Side-chain replacements in a minibinder against ribonuclease VapC

The target was VapC, a bacterial ribonuclease from a family best known as the toxins of toxin-antitoxin pairs.

Target sequence: MIVVDTSVWIDWFQNKSTPQVTTLDDIGDLTDVLIGDIILLEILQGERSDKLAAAIHSRLKRFGFVPMLTPELAVKAAANYRKLRGLGKTVRKTADLIIGTYCIEHGHKLLQNDRDFQPMADHLGLQLA

The site was a mostly helical surface where aromatic and aliphatic side chains lay among charged ones. The starting binder, 63 residues long, rested against it mainly through its first helix.

Starting binder sequence: MKSDEMKLERYEIRLMILREKLKESAENGDNPFSRAKILRKFIKTLEEFLEFLKKIIKKERRQ

Folding the sequences together gives this model.
Amino acid sequence: MIVVDTSVWIDWFQNKSTPQVTTLDDIGDLTDVLIGDIILLEILQGERSDKLAAAIHSRLKRFGFVPMLTPELAVKAAANYRKLRGLGKTVRKTADLIIGTYCIEHGHKLLQNDRDFQPMADHLGLQLA
Amino acid sequence: MKSDEMKLERYEIRLMILREKLKESAENGDNPFSRAKILRKFIKTLEEFLEFLKKIIKKERRQ
């Protein structure tokens, strides 16, 4: 499965020409794409209009929604943070730590345009799409 | 598994977003330059969508 990070979804909506948007466009089966609850939150919180947010939410239901944060995942994410800190590395956003840990634990690829994920890819086995 | 489905969904979402922005612009009484910018994006997206649909029709007419 492929988890798509918030910035790629925003660029995709805006029809920007990035490698990540091209990769997303080339996914043939919508059911291969997952939208984490935290990612959905970030997409929708960026909209000023309740009507537009509801319409976007309704359209995104065609992809798979998944809960990302559980107590079990939180323990693993915290351990990942400590491991990276022991290597002199940091993931700056807690949301990115959770998203990256979810992808590692479920064997999903992450489609992203945010260097905050790089330490997890370099050291923790996060697979980038 | 068709990449056409993903691209169709993108055009539909993008057009929906731009249509809602046009409605909000009309309700807010936005200046002509702001409204013209949204309209240009909407027209460009419609043109791209039309070209995409033409490609689909060509594929479906081949037997």
């Amino acid at each position: 499965m492929i988890v798509v990070d918030t910035s790629v979804w925003i660029d995709w909506f805006q029809n920007k020409s990035t490698p990540q948007v091209t990769t997303l466009d080339d996914i043939g089966d919508l059911t291969d794409v997952l939208i984490g609850d935290i990612i959905l939150l970030e997409i929708l919180q960026g909209e000023r209009s309740d009507k537009l947010a509801a319409a976007i939410h309704s359209r995104l239901k065609r992809f798979g929604f998944v809960p990302m944060l559980t107590p079990e995942l939180a323990v693993k994410a915290a351990a990942n943070y400590r491991k990276l800190r022991g290597l002199g590395k940091t993931v700056r956003k807690t949301a990115d730590l959770i998203i990256g840990t979810y992808c590692i634990e479920h064997g999903h690829k992450l489609l992203q345009n945010d260097r905050d994920f790089q330490p997890m890819a370099d050291h923790l086995g996060l697979q980038l799409a | 598994m068709k990449s056409d489905e993903m691209k169709l969904e993108r055009y539909e979402i993008r057009l929906m977003i731009l249509r809602e922005k046009l409605k909000e612009s009309a309700e807010n009484g936005d200046n002509p330059f702001s409204r013209a910018k949204i309209l240009r994006k909407f027209i460009k997206t419609l043109e791209e969508f039309l070209e995409f649909l033409k490609k689909i029709i060509k594929k479906e007419r081949r037997q």

All structures and binding effects described here were computed, and none was measured. Each variant was built from, and compared with, the best design so far, called the template. Replacements always refer to the binder.

1. The predicted effect of S3A on binding was neutral. Ser3, in the binder's opening loop, only grazed the target's Asp25, Asp26 and Gly28, and alanine stayed similarly peripheral, so the hydroxyl probably contributed little. The starting design remained the template.

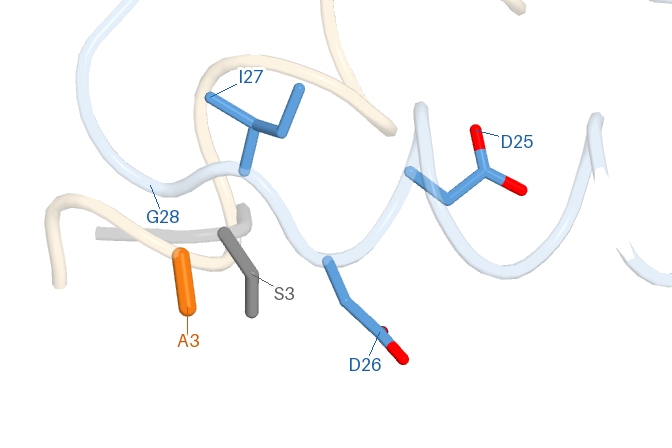
S3A beside target Asp25, Asp26 and Gly28, with the old side chain gray, the new one orange and target residues blue. Throughout, dashed lines are the polar contacts of just the one model drawn; the discussion ignores those that don't recur across predictions.

2. Of the template and the E5Q/I13K variant, the better predicted binder was the template, by a wide margin. In the binder's first helix, Glu5 had formed a salt bridge with target Arg62, while Ile13 had packed against target Trp12, Phe13 and Arg59. The variant could not be placed reliably. A lysine between aromatic rings and an arginine may have been costly, but neither replacement was tested alone.

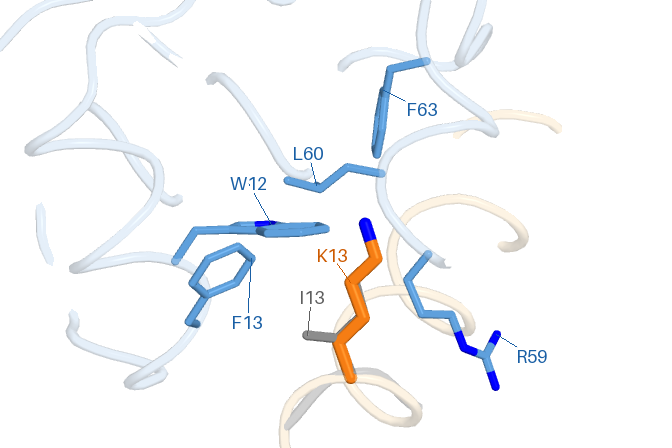
I13K near target Trp12, Phe13 and Arg59, with the variant laid onto the template's pose.

3. E48D rendered the binder neither more nor less potent at binding the target in the prediction. Glu48, on the second helix, had hydrogen-bonded to target Asn15, which the shorter aspartate hardly reached. That bond appeared dispensable, and the template stayed unchanged.

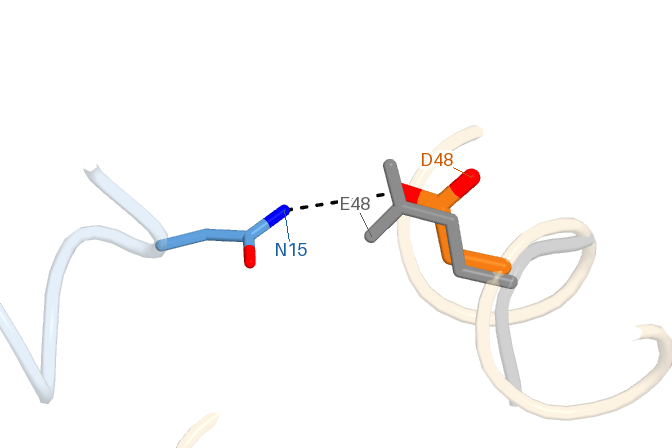
E48D beside target Asn15.

4. With K7E and R10V adopted, the target was expected to be held more weakly. Binder Lys7 had rested on target Asp25, while Arg10 had formed a salt bridge with that aspartate, hydrogen-bonded to target Asn15 and packed on target Trp12. No dependable pose emerged. Removing positive charges and adding a negative one beside an aspartate plausibly spoiled the electrostatic match.

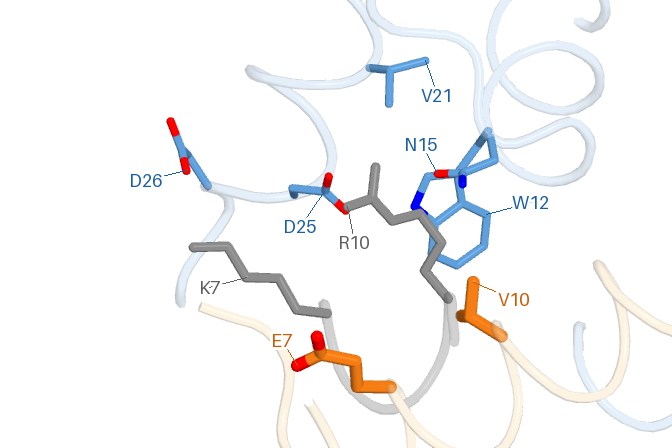
R10V and K7E near target Trp12, Asn15 and Asp25.

5. After R14E and M16F, the binder was predicted to hold the target more loosely than the template did. Binder Arg14 had hydrogen-bonded to the backbone of target Phe13, and Met16 had packed on target Ala55 and Ile56. The variant's placement was uncertain, so contacts could not show whether the reversed charge or the rigid ring was responsible.

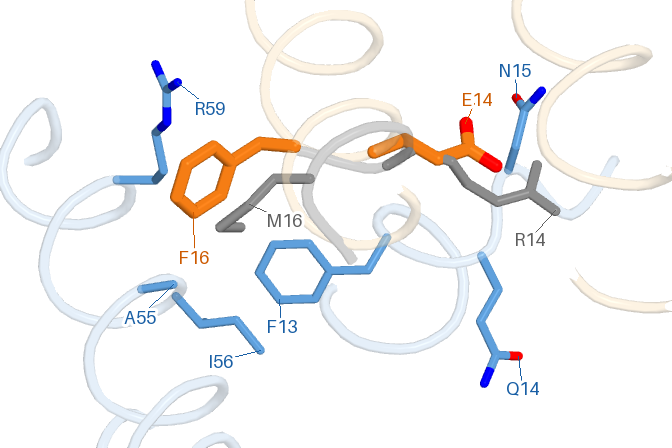
M16F and R14E near target Phe13, Gln14, Ala55 and Ile56.

6. The computed effect of E20F on binding was favorable. Glu20, farther along the first helix, had touched target Leu52. Phenylalanine covered that leucine along with target Lys51 and Ala55, and binder Met16 gained contact with target Arg59. A ring likely suited this largely nonpolar patch better than a carboxylate, which is costly to strip of water. The variant became the template.

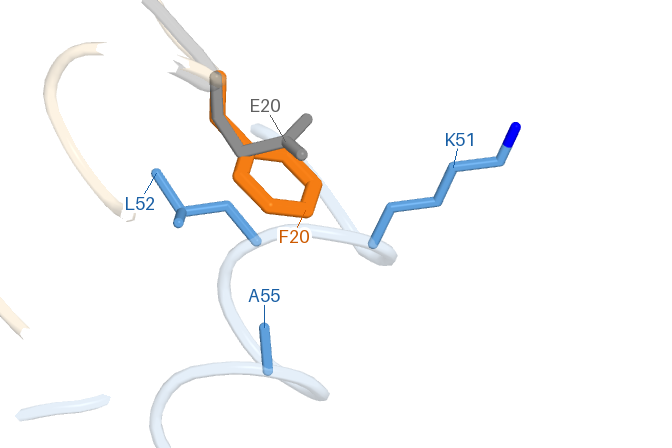
E20F against target Lys51, Leu52 and Ala55.

7. Between the template and the E5H/I17L variant, the predictions preferred the template. Binder Leu17 kept the isoleucine's contacts with target Phe13, Leu52 and Ile56. His5, however, lost the salt bridge to target Arg62 and only brushed target Leu30. This made position 5 the likelier cause, although the pair was not separated.

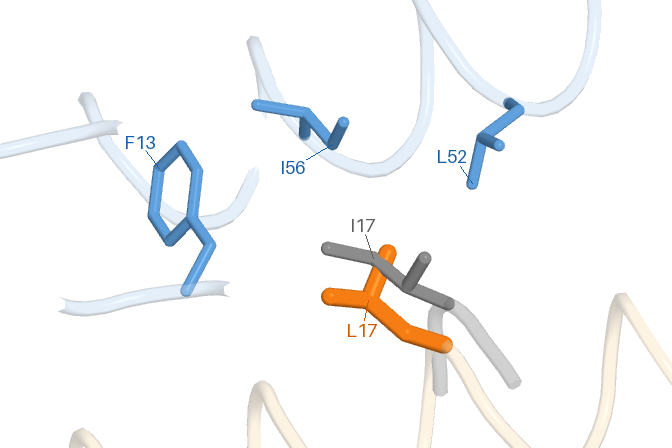
I17L among target Phe13, Leu52 and Ile56.

8. Y11F left the binder's predicted potency about the same. Tyr11 had scarcely met target Asn15, and phenylalanine made no lasting contact with the target. The hydroxyl seemed unimportant at this edge position, and the replacement was not kept.

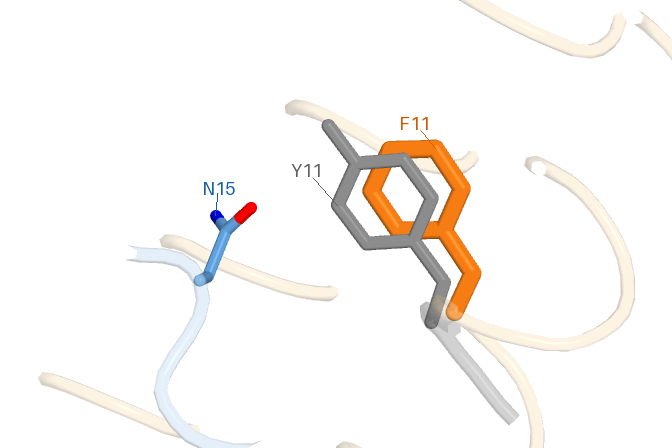
Y11F near target Asn15.

9. With R10I and E12D in place, the target was predicted to be held much more weakly. Binder Asp12 preserved the glutamate's salt bridge with target Arg59. Ile10 still packed on target Trp12 but lost the arginine's bonds to target Asn15 and Asp25, and binder Met6 and Glu9 slipped off the tryptophan. The contacts pointed mainly to the missing arginine, whose polar tip isoleucine cannot imitate.

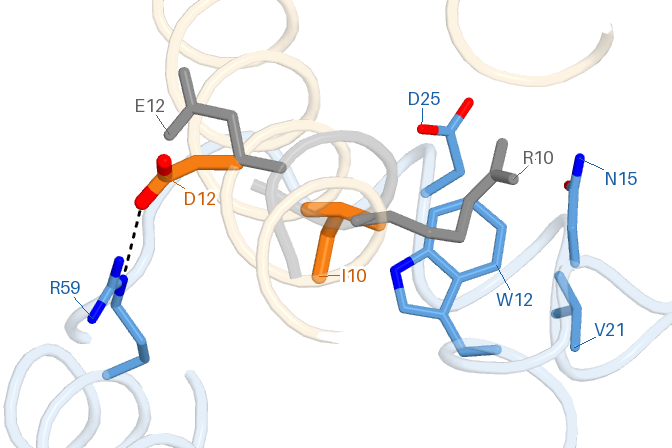
R10I and E12D near target Trp12, Asn15, Asp25 and Arg59.

10. After E24Y, the modelled hold on the target was looser than the template's. Binder Glu24 had hydrogen-bonded to Ser49 in a target loop, whereas tyrosine found no stable partner. The ring apparently gave up a polar contact without gaining any packing.

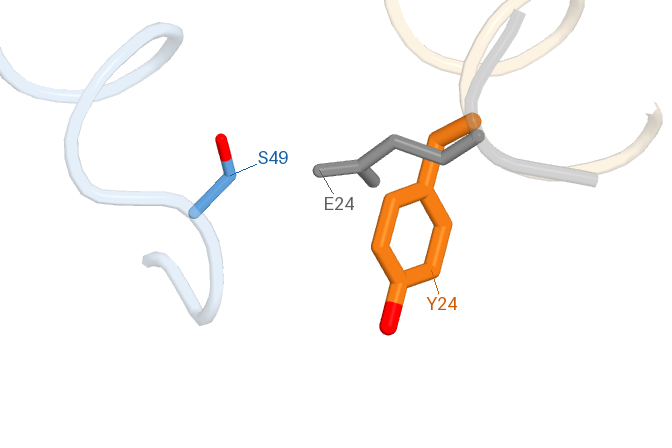
E24Y near target Ser49.

11. The joint effect of S3G and M6I on predicted binding was favorable. Gly3 remained peripheral. Like the methionine, binder Ile6 packed among target Trp12, Leu24, Ile27, Leu30 and Phe63, but it also reached target Gly28 and Asp29. The backbones of binder residues 5 and 6 now hydrogen-bonded to that of Gly28. A flexible glycine and a compact, branched side chain may together have let the chains settle closer. Both were carried forward, even though binder Glu24 lost its bond to target Ser49 and Glu5 came close to the like-charged Asp29.

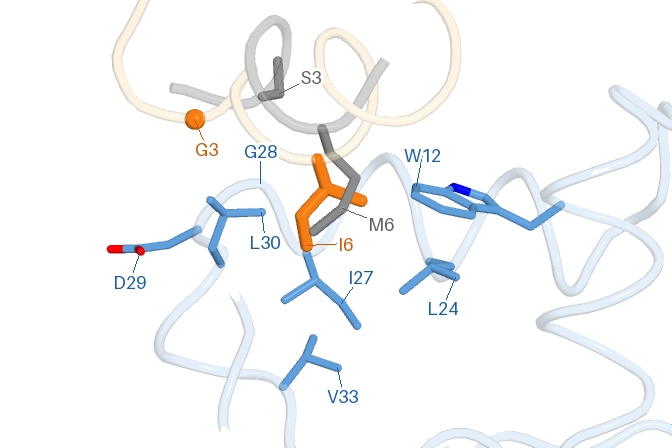
M6I and S3G near target Trp12, Leu24, Gly28, Asp29 and Leu30.

12. Of the template and the I17V variant, neither was the better predicted binder. Binder Ile17 had been packing on target Phe13 and Ile56, and valine touched target Leu52 instead. One nonpolar contact seemed to serve about as well as another, and isoleucine stayed.

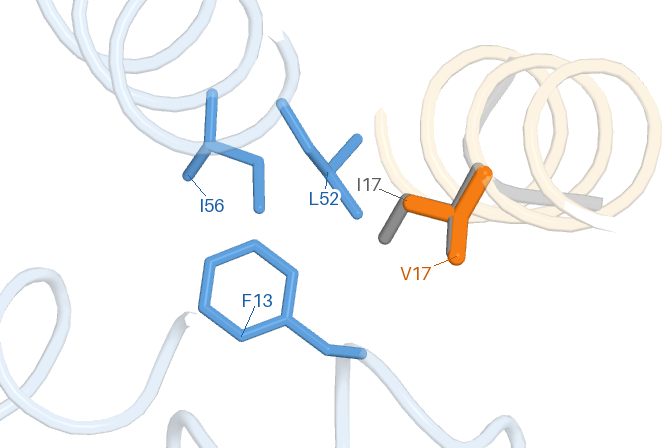
I17V among target Phe13, Leu52 and Ile56.

13. I13S rendered the binder more potent at binding the target, as modelled. Isoleucine had packed on target Trp12, Phe13 and Arg59, whereas serine touched only Phe13, so the contacts did not explain the gain. A small side chain may have relieved crowding, which would also fit the poor showing of the lysine-containing variant. Ser13 entered the template.

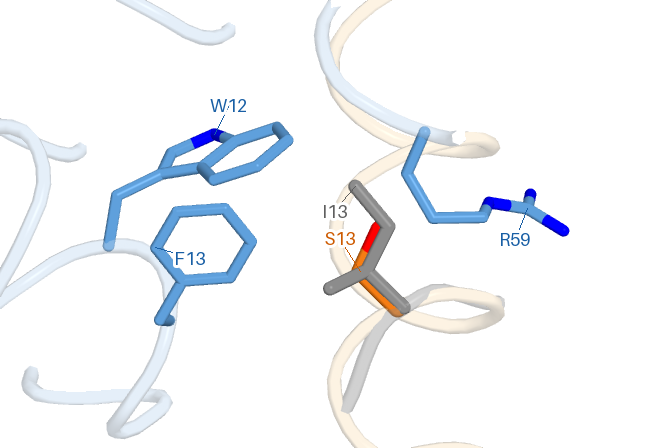
I13S beside target Trp12, Phe13 and Arg59.

14. Were E9A adopted, the target was expected to be held far more weakly. Binder Glu9 had formed salt bridges with target Arg59 and Arg62 while packing on target Trp12 and Phe63. Alanine kept only the tryptophan contact. As a lone replacement, it gave strong evidence that this arginine pair favored an acid long enough to reach it.

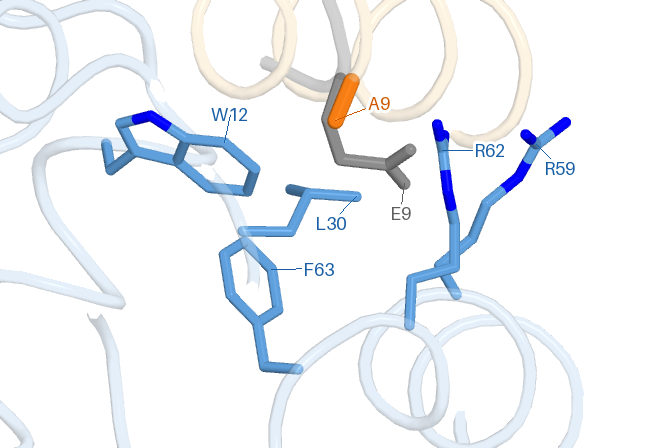
E9A near target Trp12, Arg59, Arg62 and Phe63.

15. After M16Y, the binder was computed to grip the target more loosely than the template did. Tyrosine kept the methionine's contacts with target Ala55 and Arg59 but lost target Ile56, and binder Gly3 and Glu5 lost hydrogen bonds to target Asp29 and Leu30. Together with the earlier phenylalanine variant, this suggested that a flexible chain fitted position 16 better than a ring.

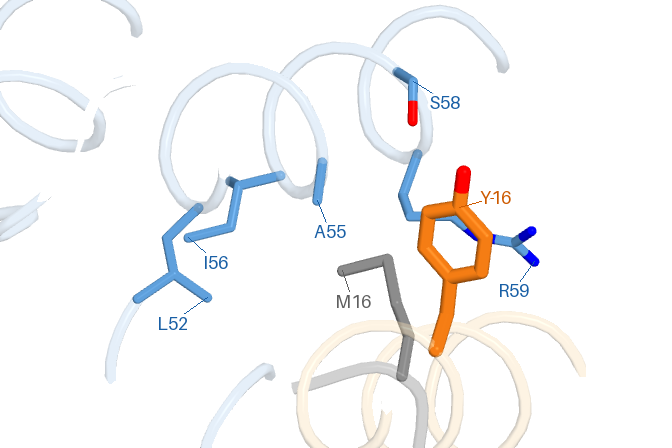
M16Y near target Ala55, Ile56 and Arg59.

16. The effect of D4S with I6V on predicted binding was detrimental. Binder residue 4 hardly touched target Gly28 in either form. Val6 stayed in the hydrophobic pocket but lost target Ile27, Gly28 and Asp29, including the backbone hydrogen bond. Valine was probably too small, though a contribution from D4S could not be excluded.

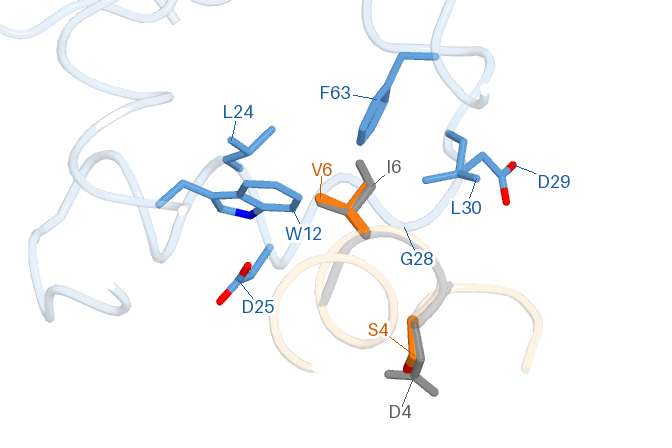
I6V and D4S near target Trp12, Leu24, Gly28 and Leu30.

17. Comparing the template with the E5D/R10M variant, the predictions strongly preferred the template. Binder Glu5 had hydrogen-bonded to the backbones of target Gly28 and Leu30, but Asp5 made no persistent contact. Met10 packed on target Trp12 and Asp25 without the arginine's salt bridge or its hydrogen bond to target Asn15. The pose shifted, and binder Ile6 left target Trp12 and Leu24. Either loss of polar contacts could have unseated the helix.

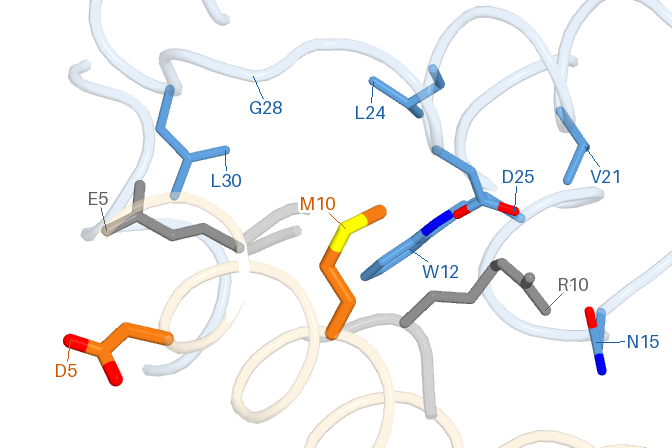
R10M and E5D near target Trp12, Asn15, Asp25, Gly28 and Leu30.

18. R14V and N28R together made the binder more potent in the prediction. Binder Arg14 had been lying against target Gln14 and Asn15, and valine packed on Phe13 and Asn15 instead. Binder residue 28 had no lasting target contact before or after. A small nonpolar group beside the aromatic ring was a plausible source of the gain, but an indirect effect of Arg28 remained possible. Both joined the template.

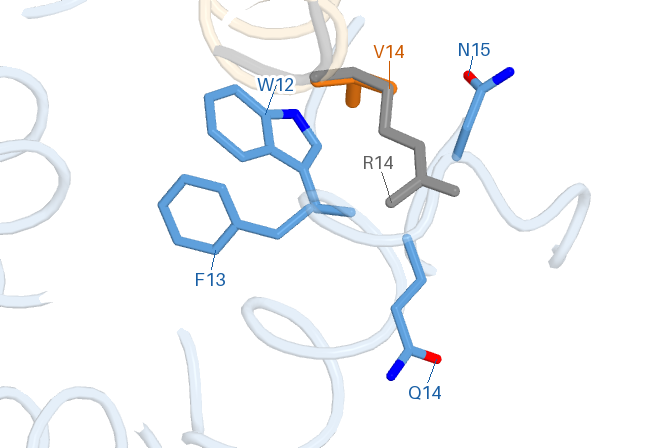
R14V beside target Phe13, Gln14 and Asn15.

19. With E5N and K7Y, the target was predicted to be held much more weakly. Binder Tyr7 rested on target Asp25 as lysine had, but without a complementary charge. Asn5 kept touching target Leu30 yet lost the hydrogen bonds to the Gly28 and Leu30 backbones. Binder Val14 and Ile17 also lost packing, suggesting a disturbance along the helix that could not be assigned to either replacement.

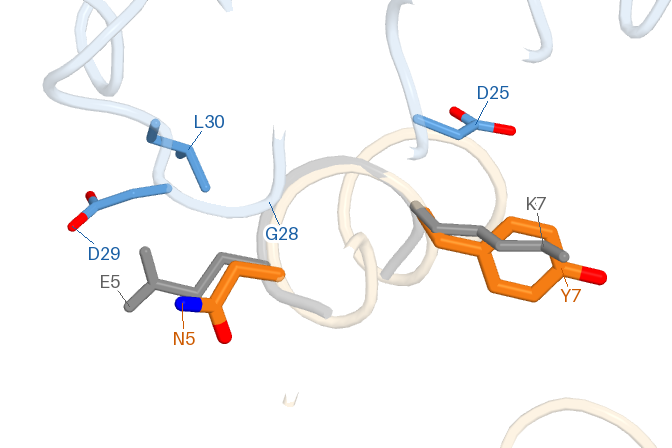
E5N and K7Y near target Asp25, Gly28, Asp29 and Leu30.

The best design overall was variant 18, carrying S3G, M6I, I13S, R14V, E20F and N28R. It had a confidently modelled interface and was predicted to bind far better than the starting design.

Final binder sequence: MKGDEIKLERYESVLMILRFKLKESAERGDNPFSRAKILRKFIKTLEEFLEFLKKIIKKERRQ

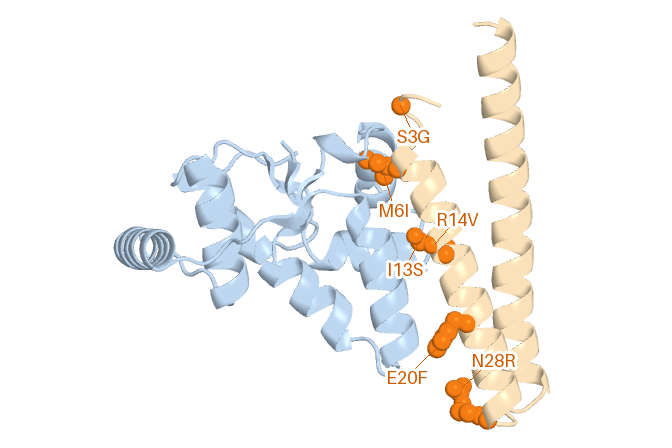
The final complex, with the target pale blue, the binder pale orange and side chains that differ from the start as orange spheres.

For this target, the predictions favored a helix combining hydrophobic packing with matched charges. Binder Glu9, paired with target Arg59 and Arg62, was the clearest requirement. Arg10, bridging target Asp25 and Asn15, and Glu5, against the target's Gly28 to Leu30 stretch, also seemed worth keeping. Every variant that replaced either fared worse, although each carried a second replacement, as did those that removed Lys7 from beside target Asp25.

Among the packing positions, the predictions favored isoleucine at 6, alongside Gly3, for the pocket around target Trp12 and Leu30, and phenylalanine at 20 over target Leu52. They preferred small side chains near target Phe13, with serine at 13 and, less certainly, valine at 14. Methionine suited position 16, and isoleucine or valine suited 17, while modest changes at 3, 11 and 48 mattered little. They disfavored aromatic rings at 16 and 24, shortening the side chain at 6, and removing the charges that met the target's arginines and Asp25.